# Reading a nanobody interface on a bacterial transporter

A glutamate sits in a loop of the target, a bacterial transporter, with its negative charge within reach of all three binding loops (CDRs) of a nanobody. What should a binder offer it and the strands nearby?

The target sequence, possibly one domain of the protein: MKKLSFIAAMVMLSVAPAFSAEYREIQDNSFLIEEAYNQEDGVIQHIFTYQHMKGDSSLFTFTQEWPVPKQDHQLSYTIPVERIRGGGQDDTGFGDVAINYRYQAVLKEGIAFAPRFSLILPTGDEKKGLGTGTVGYQVNFPLSVKLAERWVTHYNMGITFTPDSKDAAGAKADTVATNYGASAIFLASKNLNLMLEIVGGTEQAVQGNGVTVDEHSLLVSPGLRYAIDIGKLQIVPGIAFPIGFGPSKGEYGAFAYLSFEHSLF

The starting nanobody: QVQLVESGGGLVQPGGSLRLSCAASGFDFDLYSMYWVRQAPGKGPEWLSHMSKDGESIKYTDSVKGRFTISRDNAKNTLYLQMNSLKPDDTAVYYCVALRTLVPKREYWGQGTQVTVSS

Here is the predicted structure of the unmutated complex.
């Protein structure tokens, strides 16, 4: 922890003299890492993301988050739209919609913990590779820790289980995926956060009835986000550049983020 | 147009050798891990071997370990399977499979090539 935070801080501090003395944490989601902050009472958030990885693959998502009824309990849903181009395919379609519940188990000065459970609904067409054809079950354990005056870190560890997951040919097997990662957020000014994310995991792919193979991934993603406050509305645009390492060597792309957060009242 | 075209199959005597090739086009081959899968008559698909996109992680199923060797040439967009000490039980259609699991997941299958091991 301290050694990894020190390396991140050394990189960020090389540019720190150009930044404002005023700063804040924009409590939102990191781009690839889930932060452990449920929406405050009476506040809803709308999140748009767009990710394009090398090649002909793009992912757009829309997420809407609600305190239900208070910050302790958050309900959200994520609607993915995928575009797959290449090889005579030009398919755009909805992926598997997620219904999410996040419980704010800890929310204290400098530390937050909010386990999340999700149902991943088979709304995507598995014959086109847009979904699994069955219901998936996911948990994630976001932990957010303020390590220093201008440094916040976020950590994830999660598991996704998909019984009878289907490939495009209709073969099925139970699959297990795992994810882990961290983000480091440097609070550069009142409205600017600089971000570095590391995300890894293992995914099982169906290769035949009852047959799976393991695939591993590791991405490092530098980025930034900027808060724009207009009355009760906060708009947070952001951008990042995921880069593959180890098992993901050669992968790279761009990630765009836009959220709207406002009070109901 | 994505294509995976297997070749090199045929009839061979028990104890013989064959080398299968899988030529890839229409996608970024070096971003994909590669697999060999076979399907014998009346049986389900059997995973045989996988190779990571950079060629540094290789796995085999027990039934072919020591007899089969997977390799890839990213400059030629080609995957290979060297099959030695062939047995009648190796008779099957052999498929190459390309997999990329970063979002969104992509999977391509070849058309298959027949391997028959018989006297």

Every structure and binding outcome here is computed, and none comes from an experiment. Numbering runs sequentially along each chain, without an antibody scheme. Changes are always to the nanobody, and each variant is compared with the reference, the best design so far.

## 1. S33G/D54L/R100P/L102F

Ser33 hydrogen-bonds to the target's Glu215, and Asp54 grazes its Gly246. Arg100 binds the target's Lys54 backbone and forms a salt bridge with that loop glutamate, Glu251, while Leu102 rests against target Leu219 and Glu251. What happens when all four change?

The variant is predicted to bind far worse, with no reliable placement on the target. Losing polar anchors could explain this, but no single change can be blamed.

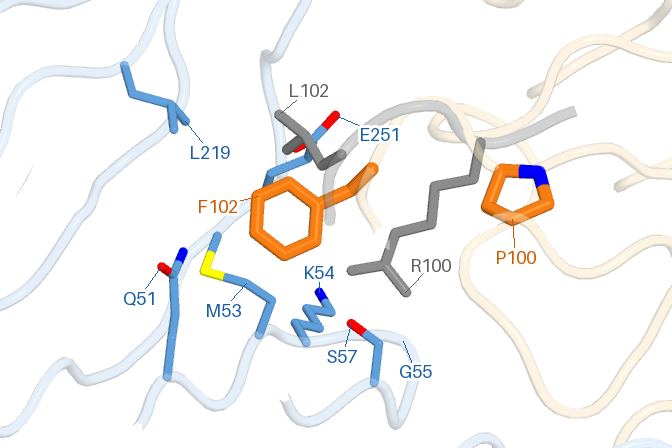
R100P and L102F near target Lys54, Leu219 and Glu251, with old side chains gray, new ones orange and target residues blue. These views use one predicted model apiece and draw its polar contacts as dashes; the discussion ignores those that don't recur across predictions.

## 2. Y35K

Tyr35 lies against the target's Val213 and hydrogen-bonds to its Glu215. How does lysine compare?

Predicted binding is about the same. Lys35 leans on target Gln207, and the binder's His50 and Lys59 gain contacts as Trp47, Leu99 and Glu107 lose some. These shifts may cancel, and the reference stays.

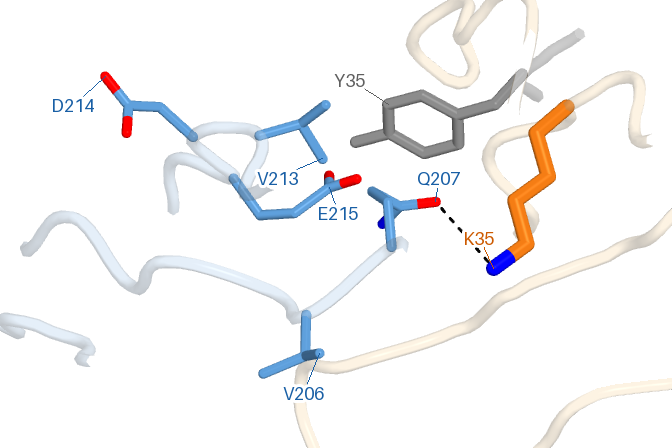
Y35K beside target Gln207, Val213 and Glu215.

## 3. T101N/L102D

In CDR3, Thr101 touches the target's Glu215, and Leu102 its Leu219 and Glu251. What do more polar side chains do here?

They underperform badly in silico, leaving the binding mode uncertain. Aspartate would remove a hydrophobic contact and bring negative charge near Glu251, a plausible cause, though Asn101 may contribute.

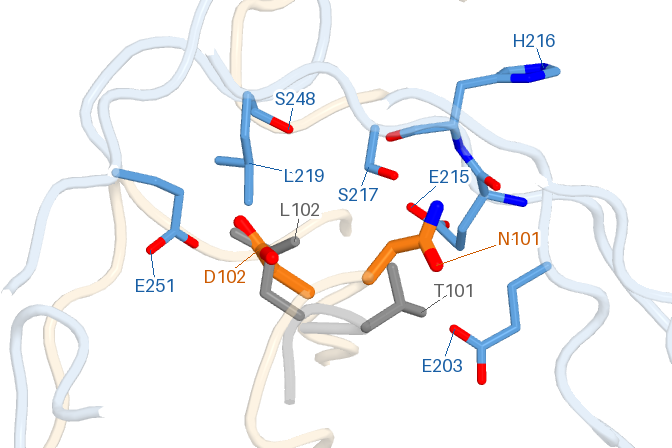
T101N/L102D laid onto the reference pose, near target Glu215, Leu219 and Glu251.

## 4. S33K

Ser33 donates a hydrogen bond to the target's Glu215. What if a positively charged lysine faces that acid instead?

This change is predicted to destabilize the complex severely, and no dependable arrangement emerges. The charges are complementary, so the likelier problem is fitting a long side chain into a serine's space.

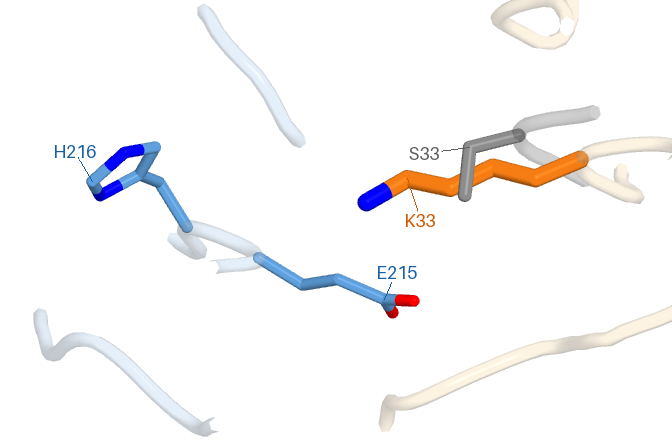
S33K beside target Glu215 and His216.

## 5. L31R

Leu31, in CDR1, nestles against the target's Lys54, Gly250 and Glu251. How does arginine fare between a base and an acid?

It is far inferior by the score, and the nanobody finds no convincing position. Leucine's compact, nonpolar shape probably suits this spot, whereas arginine adds length and a charge that Lys54 could repel.

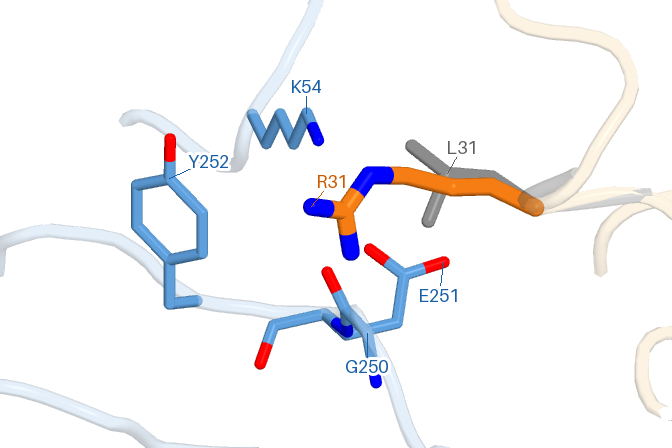
L31R laid onto the reference pose, near target Lys54, Gly250 and Glu251.

## 6. K53F/L99D

Lys53 hydrogen-bonds to the target backbone at Ser248 and Lys249 and pairs with Glu251. Leu99 sits against target Ala205 and Glu215. What follows from trading a base for a ring and a leucine for an acid?

Predicted binding diminishes sharply, with no trustworthy model of the complex. Phenylalanine cannot make lysine's polar bonds, and aspartate may repel Glu215. Either could be responsible.

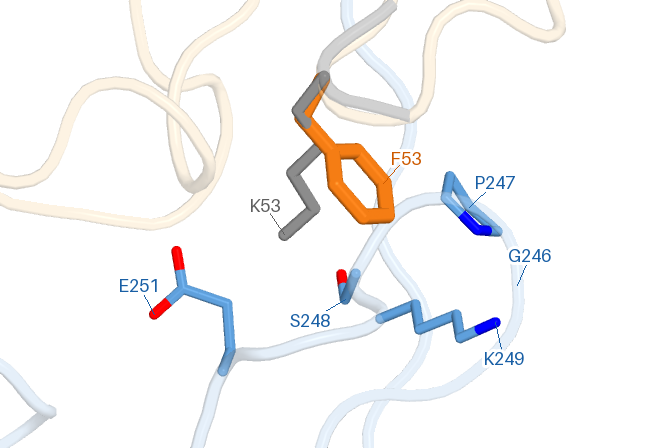
K53F laid onto the reference pose, near target Ser248, Lys249 and Glu251.

## 7. V97F/R100K

Val97 only brushes the target's Gln207, while Arg100 links its Lys54 backbone and Glu251. What comes of enlarging one and giving the other a different base?

The variant is predicted to bind much worse, and its placement is unresolved. Lysine may be unable to span both partners as arginine's branched tip does, or Phe97 may crowd its surroundings.

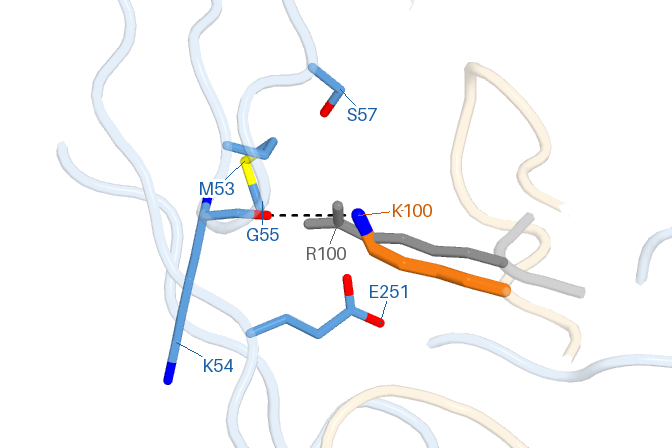
R100K near target Lys54 and Glu251.

## 8. P104V

Pro104 contacts Ser57 and Glu82 on the target's strands. What does valine do in its place?

It is predicted to boost binding, and this variant becomes the reference. Val104 reaches target Leu59, Glu82 and Ile84, while neighboring Val103 gains target Gln51 and Met53. A branched side chain and a freer backbone probably let CDR3 settle onto this partly hydrophobic surface.

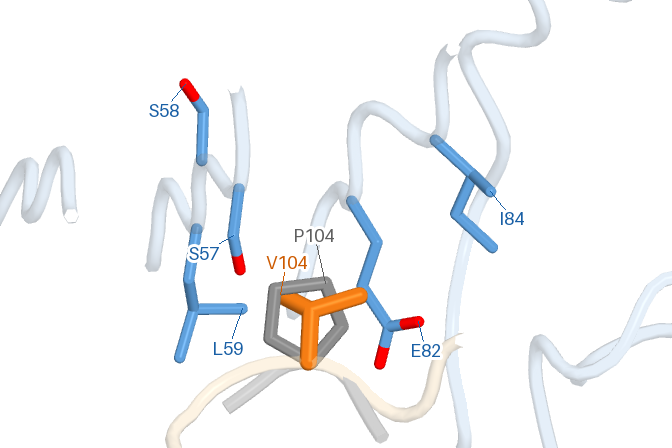
P104V among target Ser57, Leu59, Glu82 and Ile84.

## 9. K53E

In the new reference, Lys53 hydrogen-bonds to the target's Pro247 backbone and touches its Ser248. What does reversing the charge do?

The variant underperforms greatly in silico. Glu53 scarcely reaches Pro247, and the binder's Arg100 loses its bond to target Lys54 as it gains one to Pro247. Glutamate cannot donate lysine's hydrogen bond, and nearby Glu251 probably repels it.

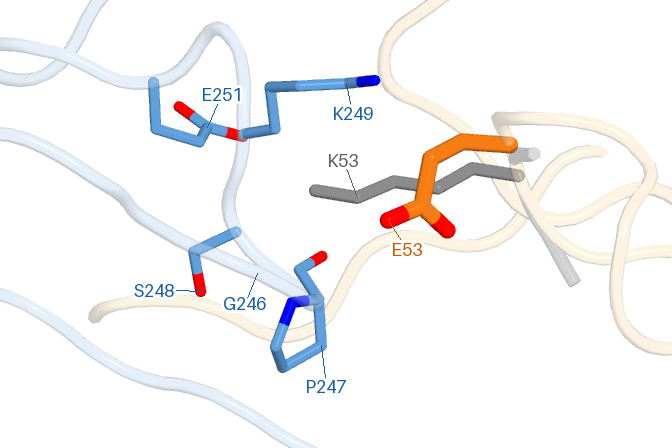
K53E near target Pro247, Ser248 and Glu251.

## 10. Y35F

Tyr35 now touches the target's Gln207 and Val213 and hydrogen-bonds to its Glu215. How much does the hydroxyl matter?

Removing it leaves predicted binding essentially unchanged, so the reference keeps tyrosine. Phe35 retains the packing without the hydrogen bond. As with lysine earlier, that bond appears dispensable.

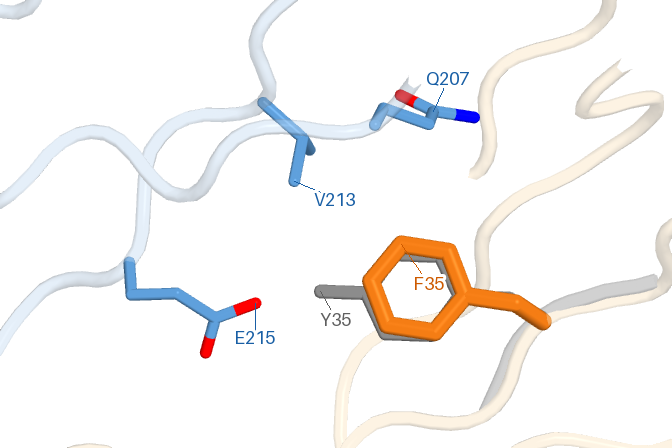
Y35F beside target Gln207, Val213 and Glu215.

## 11. Y32F/S52N/K53R/R106H

Tyr32 and Ser52 make no lasting target contact. Lys53 meets the target's Pro247 and Ser248, and Arg106 touches its Ile84 and binds its Gly86 backbone. How do these changes fare together?

They are predicted to stabilize the complex, and all four enter the reference. Arg53 hydrogen-bonds to the target backbone at Pro247 and Lys249 and forms a salt bridge with Glu251. His106 bonds to target Ser57 and keeps Ile84, while Phe32 and Asn52 stay clear of the target. The new polar contacts are plausible contributors, but none is isolated.

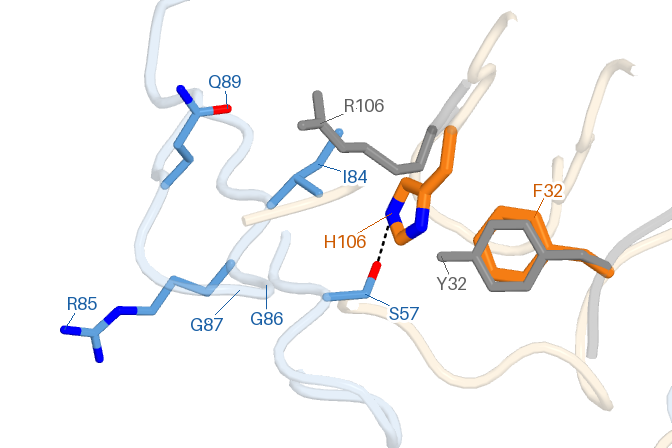
R106H and Y32F, with target Ser57, Ile84 and Gly86.

## 12. I58T/E107R

Ile58 has no persistent target contact, and Glu107 lies close to the target's Asp167, which is also negative. What do threonine and arginine bring?

The pair outperforms the reference in silico and is carried forward. Arg107 rests against Asp167 and hydrogen-bonds to the target's Val206 backbone, and the binder's Lys59 gains a bond to the target's Thr212 backbone. Relief of charge repulsion is the likely reason, although Thr58, still out of contact, could act indirectly.

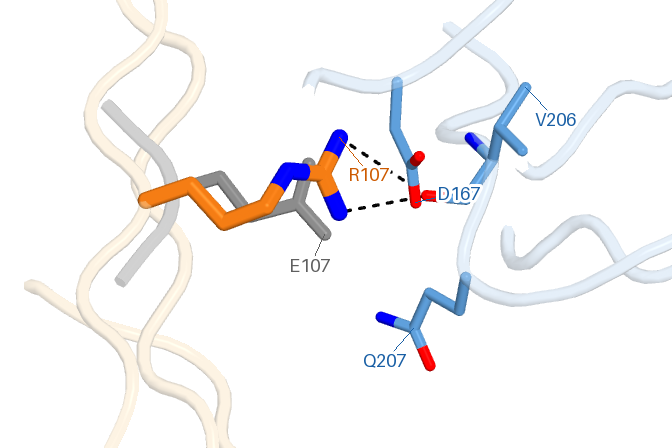
E107R near target Asp167, Val206 and Gln207.

## 13. L31W/R100H/L102H/V104Y

Leu31, Arg100 and Leu102 surround the target's Glu251, and Val104 covers its Ser57, Leu59 and Glu82. What happens with rings at all four positions?

The variant is predicted to bind far worse, without a credible docked structure. The rings may be too bulky, and a mostly neutral histidine is unlikely to replace Arg100's salt bridge. Their separate effects are unknown.

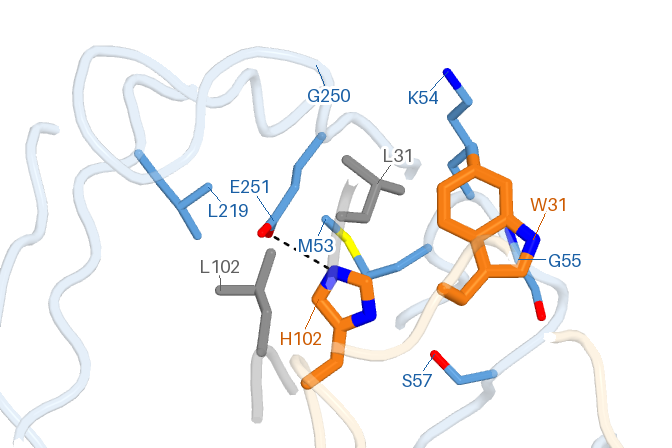
L102H and L31W near target Lys54, Leu219 and Glu251.

## 14. Y35I/V104P/R107E/Y108F

Tyr35 touches the target's Gln207, Val104 its strands around Leu59, and Arg107 its Asp167 and Val206. Tyr108 hydrogen-bonds to the target's Arg85 backbone. What if two starting residues return alongside two new ones?

The result is inferior by the score. Pro104 loses Leu59, Glu107 again faces Asp167's like charge, and Phe108 lacks the backbone bond, while Ile35 still touches Gln207. This fits the earlier lessons at 104 and 107, without showing how the cost is shared.

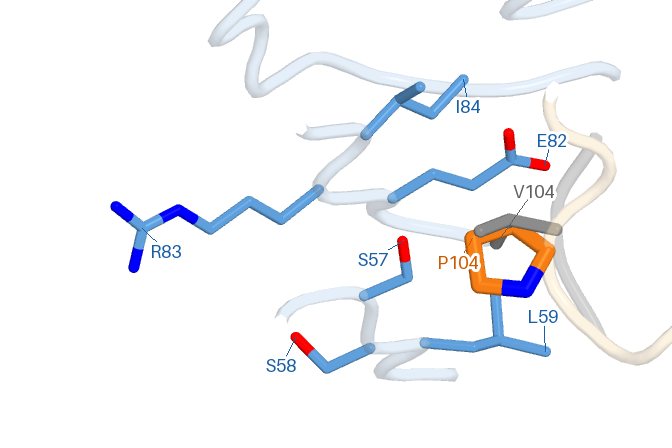
V104P among target Ser57, Leu59, Glu82 and Ile84.

## 15. L31F/S33I

Leu31 still contacts the target's Lys54, Gly250 and Glu251, and Ser33 still bonds to its Glu215. How do larger hydrophobic residues compare?

They are predicted to diminish binding greatly. Phe31 keeps leucine's partners, Ile33 presses on target Val213 and Glu215 without a hydrogen bond, and the binder's Thr101 bonds to Glu215 instead. Crowding or covering the acid with a nonpolar group may be costly, but the contacts alone do not explain so large a drop.

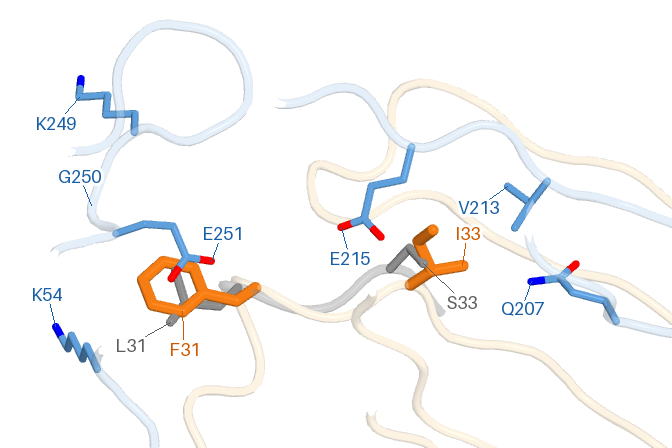
L31F/S33I near target Lys54, Val213, Glu215 and Glu251.

## What does this target want?

The best design is variant 12, which carries Y32F/S52N/K53R/I58T/P104V/R106H/E107R. It is predicted to bind far better than the start, with a confidently modelled interface.

Its sequence: QVQLVESGGGLVQPGGSLRLSCAASGFDFDLFSMYWVRQAPGKGPEWLSHMNRDGESTKYTDSVKGRFTISRDNAKNTLYLQMNSLKPDDTAVYYCVALRTLVVKHRYWGQGTQVTVSS

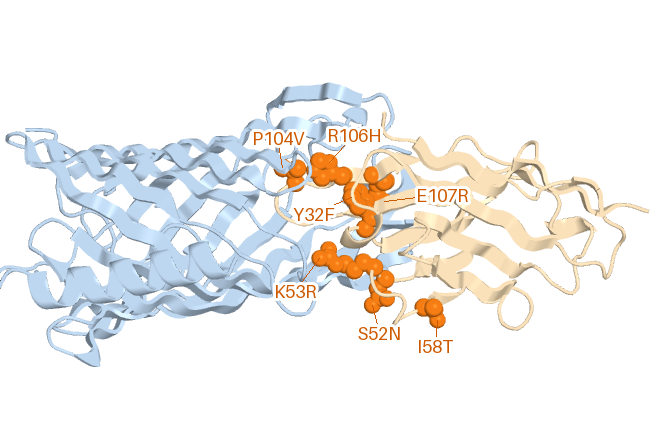
The final complex, with the target pale blue, the binder pale orange and side chains that differ from the start as orange spheres.

The predictions favor positive hydrogen-bond donors around the target's acids: Arg53 and Arg100 at Glu251, and Arg107 by Asp167, with the unchanged Lys105 pairing with Glu203. They also favor moderately sized aliphatic side chains: Leu31 against the target's loops, and Leu102, Val103 and Val104 over the strands bearing target Leu219, Met53 and Leu59. Facing target Glu215, the small, polar Ser33 is preferred over everything tried, while binder position 35 accepts tyrosine, phenylalanine or lysine. The evidence at 100, 102 and 107 comes only from combined changes, and 103 and 105 were never varied.

The predictions argue against acids near the target's Glu251 or Asp167, proline at binder position 104, and larger side chains at 31 and 33. An opposite charge appears to help only where the side chain carrying it also fits.